The target was an acylphosphatase from Roseibium, or possibly one domain of it, and the binder was a nanobody of 118 residues. The site combined a histidine, a tryptophan, valines and charged side chains on the target's strands with neighbouring loop residues. Every structure and outcome described here was computed, and none was measured.

Target sequence: MAEERAVHIMVMGRVQGVGYRKWLAKRASSLGLSGWARNLSDGAVEAVLSGPSATVKALLIAAREGPPNALVQEVKVIDEVPLVYGSFEVRETV

Starting nanobody: QVQLVESGGGLVRPGGSLRLSCAASGSISIFLYMGWYRQAPGKQRELVARIYLSGSTDYADSVKGRFTISRDNAKNAVYLQMNSLKPEDTAVYYCNAVALVTGGDDYWGQGTQVTVSS

The two are predicted to dock like this:
């Protein structure tokens, strides 16, 4: 099934200063997902992941591990959101 | 251009209540979430409350049980009901909204002063 979904997520833990945001964006892009990722001033990484449901699921599973230097405590799916399209982007911190 | 316009600030006695309102005007976007931050003189801006598209909420620990956030998605408006106000709640309160489209663009209001004093 070629179902698509988009999710709004927060990643908590030691996830800033360890390349997590760029790691997530690189994997999302290589998987053909749309959306964006950014660092928040409270230490979390925020993202929207949009694309095929199985592909989004695969990235959510990988996101629990992150790059080698990360210590991910939680990947929280906040909401299902409307689909977004286009390239996956890295955004500046709030 | 999106503009956020706050209202409802003012001077109130300890134990009193205020209701802040914020509405978006201009080209309408889908907002992932809207919320309120506050900044007291000499302090960093801090999150007070945030409400997501689904209606889920986050609150700062210092306001839980006293403040209630709500939103009207049709009006792109967010409200903060502030009860049992304390002098430590004195700050400029800023409305914030984060757009789904355009990669999570942040929008900020100009701020509204809340003063809790005898």
């Amino acid at each position: 099934m070629a179902e698509e979904r988009a999710v709004h997520i927060m990643v908590m833990g030691r996830v800033q200063g360890v390349g997590y945001r760029k790691w997530l964006a690189k994997r999302a892009s290589s998987l053909g997902l749309s959306g964006w990722a950014r660092n928040l001033s409270d230490g979390a990484v925020e993202a929207v992941l949009s694309g095929p449901s199985a592909t989004v699921k695969a990235l959510l599973i990988a996101a629990r591990e992150g790059p080698p230097n990360a210590l991910v405590q939680e990947v929280k799916v906040i909401d299902e959101v409307p689909l977004v399209y286009g390239s996956f982007e890295v955004r500046e911190t709030v | 251009q999106v503009q956020l316009v706050e209202s409802g600030g003012g001077l109130v006695r300890p134990g009193g209540s205020l209701r802040l309102s914020c509405a978006a005007s201009g080209s309408i976007s889908i907002f992932l979430y809207m919320g309120w931050y506050r900044q007291a003189p000499g302090k960093q801006r801090e999150l007070v409350a945030r409400i997501y598209l689904s209606g889920s909420t986050d609150y700062a620990d210092s306001v839980k049980g006293r403040f209630t956030i709500s939103r009207d998605n049709a009006k792109n408006a967010v409200y903060l009901q502030m009860n049992s106000l304390k002098p430590e709640d004195t700050a400029v309160y800023y409305c914030n909204a984060v757009a789904l489209v355009t990669g999570g663009d942040d929008y900020w209001g100009q701020g509204t002063q809340v003063t809790v004093s005898s």

Residues were numbered sequentially along each chain, without an antibody numbering scheme. Each candidate carried replacements in the nanobody and was compared with the parent, the best design up to that point.

The first candidate combined Leu32→Ser in CDR1 with Leu100→Ile and Asp106→Thr in CDR3. Leu32 had rested against the target's His8, Trp36 and Val81, Leu100 against its Val48, Val81, Pro82 and Val84, and Asp106 had formed a salt bridge with its Arg38. Predicted binding was reduced. The nanobody shifted, Ser32 hydrogen-bonded to target His8, Ile100 left Pro82 and Val84 for His8 and Trp36, and the salt bridge vanished. Lost nonpolar contact and lost charge pairing may both have contributed.

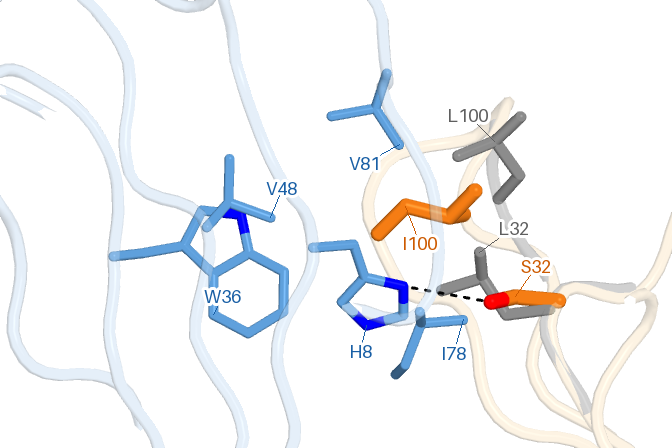
Leu32→Ser and Leu100→Ile near target His8, Trp36 and Val81, with the old binder laid onto the new pose, old side chains gray, new ones orange and target residues blue. Dashes in these pictures mark polar contacts in a single prediction; the discussion ignores those that don't recur across predictions.

Tyr33→Phe removed the hydroxyl from a CDR1 residue that lay against the target's His8 and Glu46 and hydrogen-bonded to its Arg38 and Glu46. Computed binding fell sharply, and no reliable complex emerged. Since the ring remained, the hydroxyl's bonds to these charged groups were probably central to recognition.

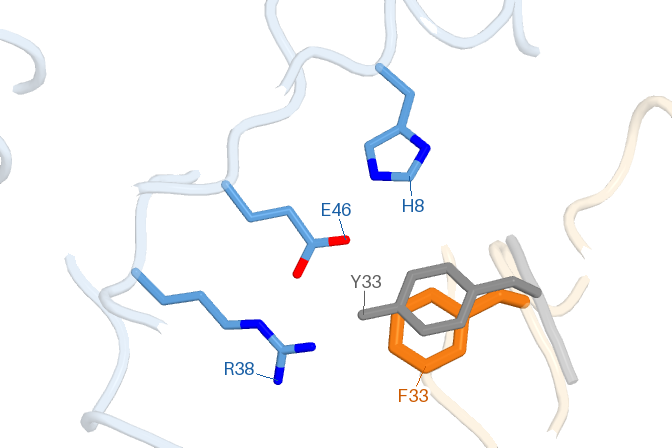
Tyr33→Phe with target His8, Arg38 and Glu46.

Val98→Asp placed a charge at a CDR3 position that had only grazed the target's Arg38. The candidate was predicted to bind far more weakly and could not be placed with confidence. So slight a contact did not explain this, although the valine may have supported the loop, or the carboxylate may have been repelled by target Glu46.

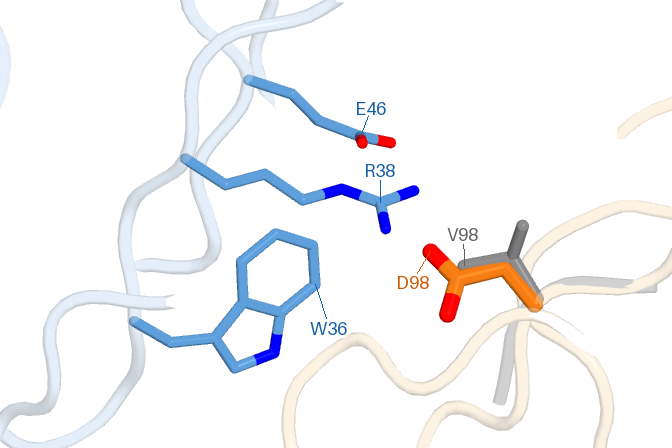
Val98→Asp, laid onto the parent's pose, with target Trp36, Arg38 and Glu46.

In CDR2, Ser54→Tyr enlarged a residue that had hydrogen-bonded to the target's Asp79 through both backbone and side chain. Computed binding went down. The tyrosine merely leaned on Asp79, suggesting that ring contact was a poor substitute for a short hydroxyl suited to a carboxylate.

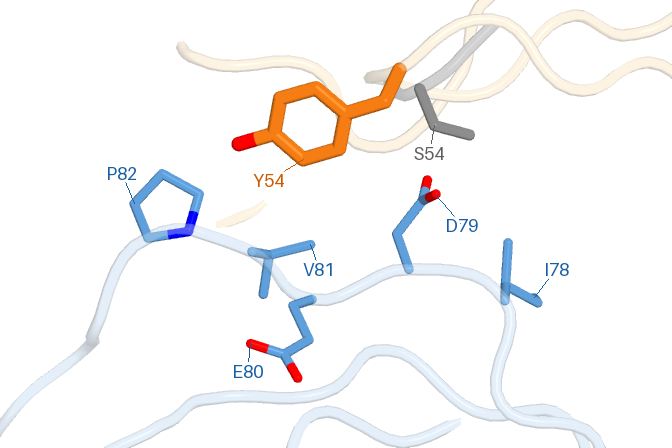
Ser54→Tyr beside the target stretch from Ile78 to Pro82.

Thr102→Val exchanged a hydroxyl for a methyl group at a CDR3 residue that shared a backbone hydrogen bond with the target's Arg91. Predicted binding was reduced. Val102 settled against target Trp36 and Glu89, and the binder's Leu100 gained a backbone bond to Trp36, but binder residues 102 to 104 lost their backbone bonds to Arg91 and Arg38. The new contacts apparently did not repay that loss.

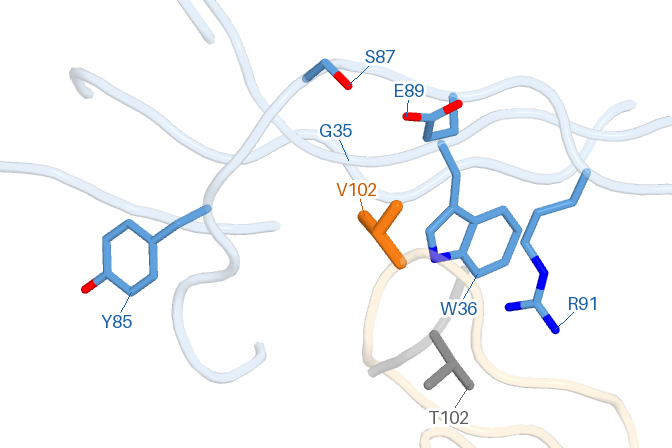
Thr102→Val with target Trp36, Glu89 and Arg91.

Leu53→Tyr, Thr102→Gly and Asp106→Glu came together. Leu53 had made a backbone hydrogen bond with the target's Asp79, Thr102 one with its Arg91, and Asp106 the salt bridge with its Arg38. Predicted binding was improved, and this candidate became the parent. Tyr53 kept its backbone bond and also covered target Val81 and Pro82, a nonpolar surface well suited to a ring. Gly102 made little contact, Glu106 preserved the bridge, and the binder's Leu100 gained a backbone bond to target Trp36. No single replacement could be credited from this comparison.

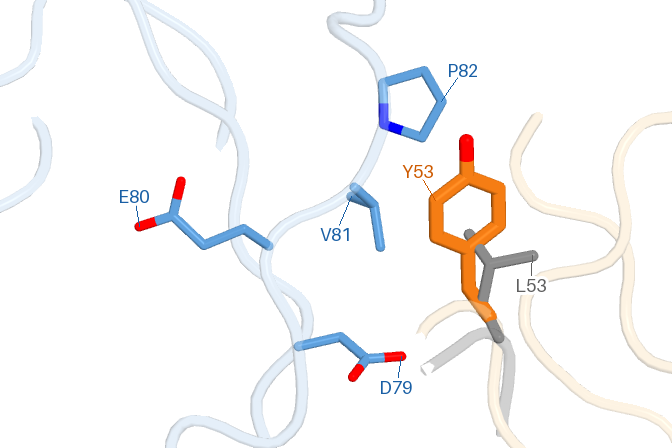
Leu53→Tyr with target Asp79, Val81 and Pro82.

The next candidate carried Tyr53→Pro, Ser54→Asn and Gly104→Ile. The two CDR2 residues had held the target's Asp79, with Tyr53 also covering its Val81 and Pro82, while Gly104 had brushed its Trp36, Arg38 and Arg91. Computed binding dropped steeply, leaving no dependable pose. Proline lacks a backbone NH and isoleucine needs much more room than glycine, so several causes were plausible.

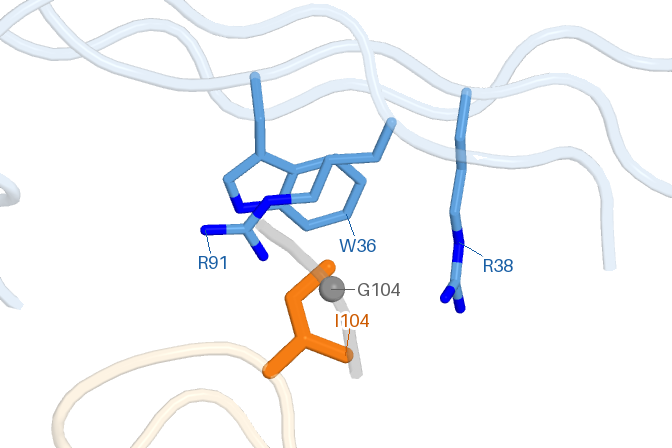
Gly104→Ile with target Trp36, Arg38 and Arg91.

Tyr53→Thr, made alone, shortened the side chain lying over the target's Val81 and Pro82. Predicted binding was greatly reduced. Thr53 retained the backbone bond to target Asp79 but reached neither nonpolar residue, which implied that the ring's contact mattered in this parent.

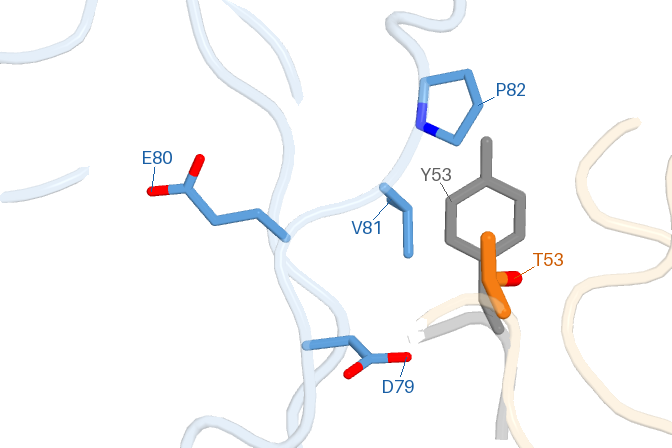
Tyr53→Thr with target Asp79, Val81 and Pro82.

Gly103→Ala added a methyl group where CDR3 passed lightly over the target's Trp36, Glu89 and Arg91. Predicted binding was essentially unchanged, and the parent was retained. Ala103 made a backbone hydrogen bond with Arg91, so there seemed to be room for a side chain, though that bond brought no evident gain.

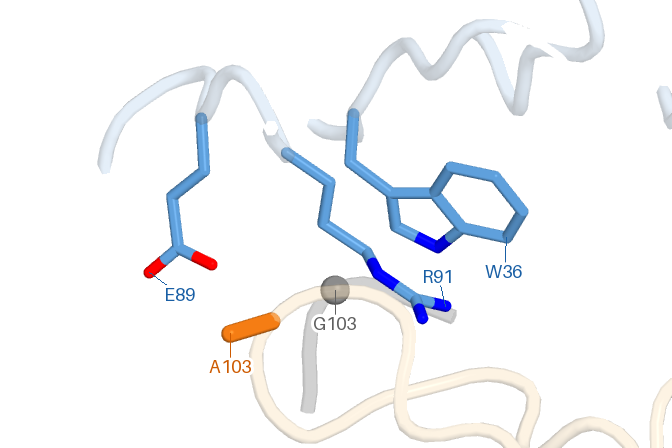
Gly103→Ala with target Trp36, Glu89 and Arg91.

Leu32→Tyr was joined by Arg50→Lys and Gly102→Lys. Leu32 had nestled among the target's His8, Trp36, Val48 and Val81, whereas Arg50 had scarcely met its Met10, and Gly102 its Glu89 and Arg91. This candidate was predicted to bind much more weakly, with no trustworthy arrangement of the chains. Tyrosine may have overfilled the leucine's space, but the lysines could not be excluded as causes.

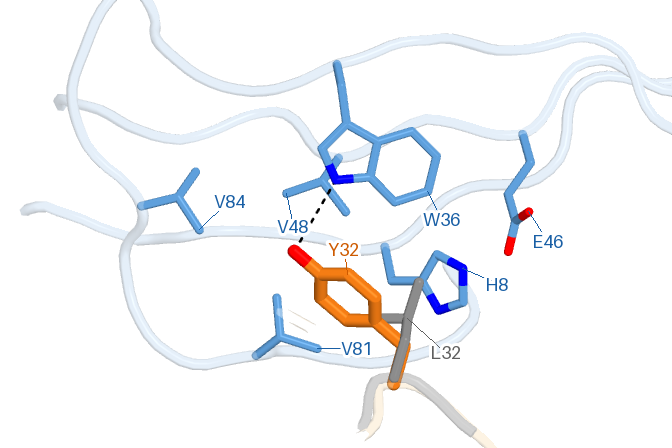
Leu32→Tyr among target His8, Trp36, Val48 and Val81.

Glu106→Asp restored the shorter acid opposite the target's Arg38, the glutamate's salt-bridge partner. Computed binding stayed about level, and the parent kept its glutamate. Aspartate made the same bridge, suggesting that chain length mattered little and that the earlier gain owed more to position 53 or 102.

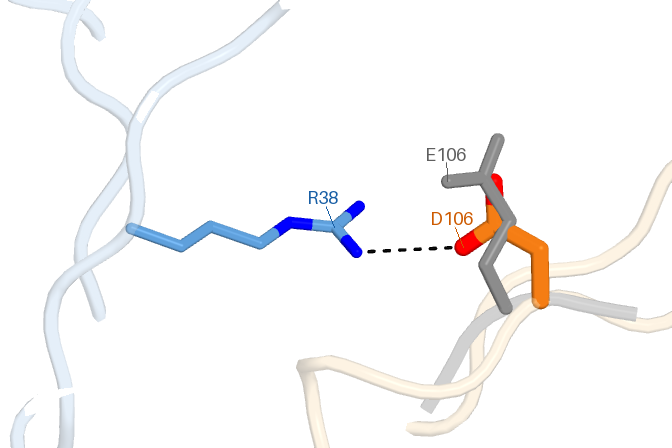
Glu106→Asp with target Arg38.

Another candidate brought together Leu32→Ile, Tyr53→Leu and Ala99→Pro. Leu32 had contacted the target's His8, Trp36, Val48 and Val81, Tyr53 its Asp79, Val81 and Pro82, and Ala99 only the fringe of its Trp36. Computed binding went down a long way. Ile32 no longer reached Val48, Leu53 kept only Pro82, and Pro99 remained peripheral. The binder's Val101 met target Val84, but its Tyr33 lost packing against Glu46. A looser fit at several points was the likely cause.

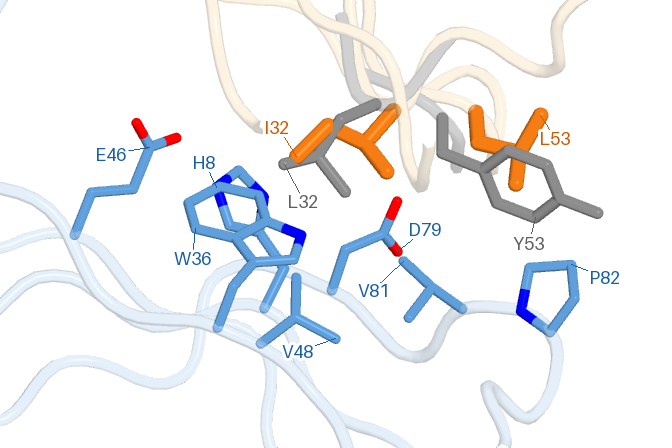
Leu32→Ile and Tyr53→Leu with target His8, Trp36, Val48, Asp79, Val81 and Pro82.

Leu32→Phe, Leu100→Val and Gly104→Ser altered both leucines that lay on the target's Val48 and Val81, along with the glycine skirting its Trp36, Arg38 and Arg91. Predicted binding was severely reduced, and the pose was uncertain. Enlarging one leucine while shortening the other may have spoiled their joint fit, though the serine's part was unknown.

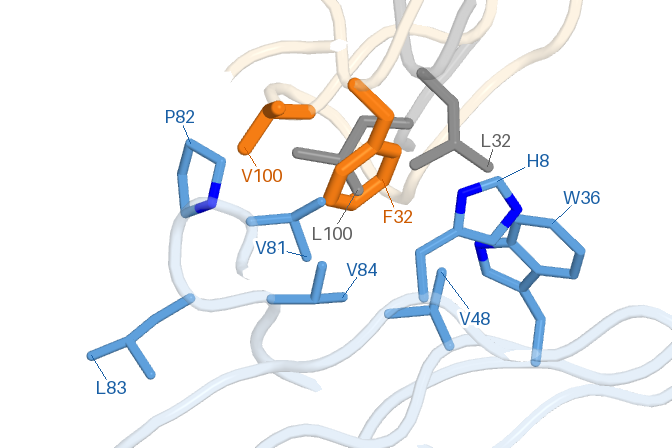
Leu32→Phe and Leu100→Val with target His8, Trp36, Val48, Val81, Pro82 and Val84.

Gly103→Lys put a long, basic side chain at the position that had lightly touched the target's Trp36, Glu89 and Arg91. The candidate was predicted to bind more tightly and became the parent. Lys103 lay along Glu89 and Arg91 and made a backbone hydrogen bond with Arg91. Alanine had made that bond without benefit, so the gain probably came from the longer side chain, perhaps helped by its charge near Glu89.

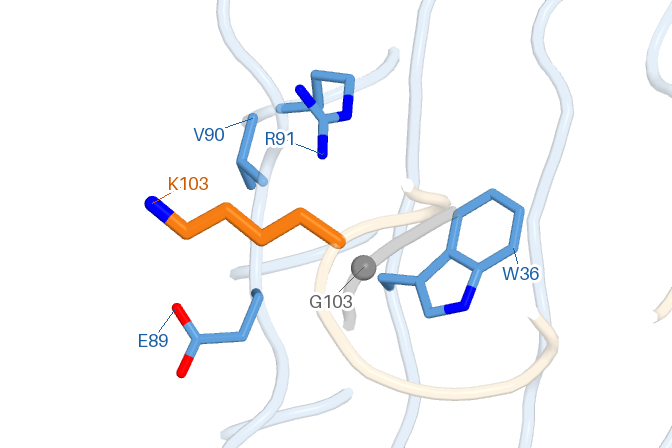
Gly103→Lys with target Trp36, Glu89 and Arg91.

Tyr33→Phe was then combined with Val101→Leu and Gly104→Arg. Tyr33 had hydrogen-bonded to the target's Arg38 and Glu46, while Val101 had only edged its Trp36 and Val84, and Gly104 its Trp36, Arg38 and Arg91. Computed binding fell heavily, without a credible complex. Losing the hydroxyl had done as much on its own earlier, so little could be inferred about the other replacements.

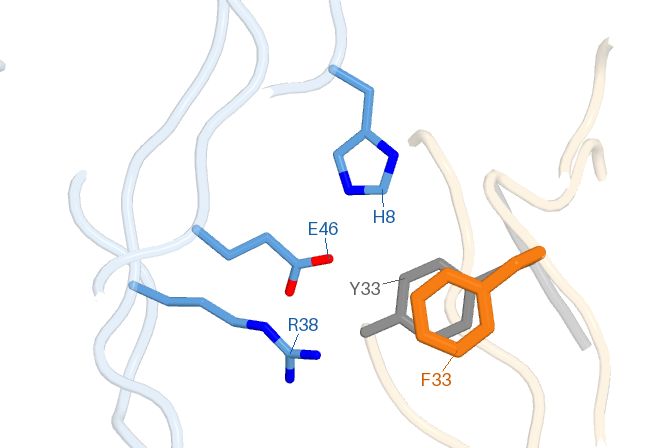
Tyr33→Phe with His8, Arg38 and Glu46 of the target.

Leu100→Val, by itself, trimmed the residue that spanned the target's Val48, Val81, Pro82 and Val84 and shared a backbone bond with its Trp36. Predicted binding was greatly reduced. Val100 kept only the contact with Pro82. Both side chains are nonpolar, so leucine's reach and shape were probably what this patch required.

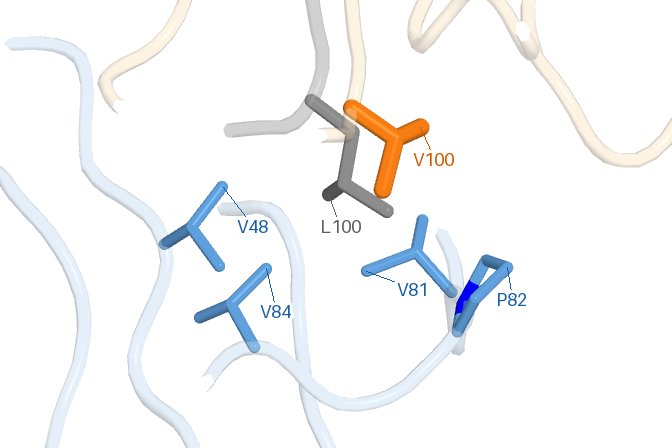
Leu100→Val with target Val48, Val81, Pro82 and Val84.

Lys103→Tyr substituted a ring for the flexible chain lying along the target's Glu89 and Arg91. The candidate was predicted to bind more weakly. Tyr103 kept the same partners and the backbone bond to Arg91, so the contacts did not explain the difference. Lysine's charge or flexibility may have counted.

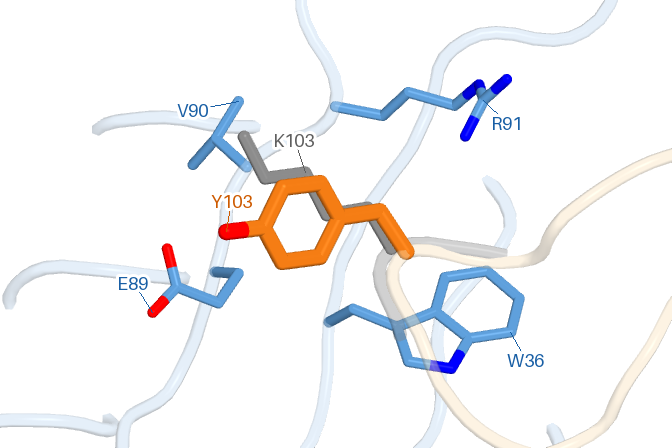
Lys103→Tyr with target Trp36, Glu89 and Arg91.

The best design overall was the parent formed by Gly103→Lys, which also carried Leu53→Tyr, Thr102→Gly and Asp106→Glu. It was predicted to bind more tightly than the starting nanobody, through a confidently modelled interface in which the binder's Asp105 also formed a salt bridge with target Arg91.

Its sequence was: QVQLVESGGGLVRPGGSLRLSCAASGSISIFLYMGWYRQAPGKQRELVARIYYSGSTDYADSVKGRFTISRDNAKNAVYLQMNSLKPEDTAVYYCNAVALVGKGDEYWGQGTQVTVSS

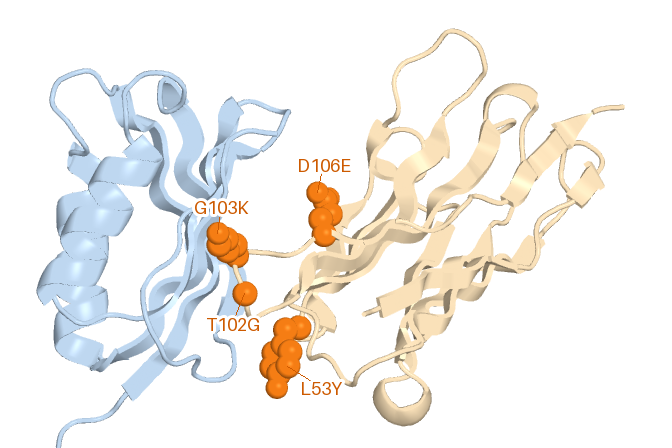
The whole final complex, with the target pale blue, the binder pale orange and side chains differing from the start as orange spheres.

The predictions favored a binder that covered the target's nonpolar patch closely and met the surrounding charges with polar partners. Leucines at binder positions 32 and 100 suited the surface formed by target Trp36, Val48, Val81, Pro82 and Val84, and tyrosine at 53 extended the cover over Val81 and Pro82. Position 33 needed tyrosine's hydroxyl for target Arg38 and Glu46, and 54 favored a small hydrogen-bonding serine for target Asp79. Lysine did best of the residues tried at 103, beside target Glu89 and Arg91, while either acid served at 106 opposite Arg38.

The predictions disfavored phenylalanine at binder position 33, short branched side chains at 53 or 100, aspartate at 98, valine in place of threonine at 102, and tyrosine at 54 or 103. Keeping Leu32 and Gly104 was the cautious choice, since their replacements fared poorly but were only ever tried alongside others.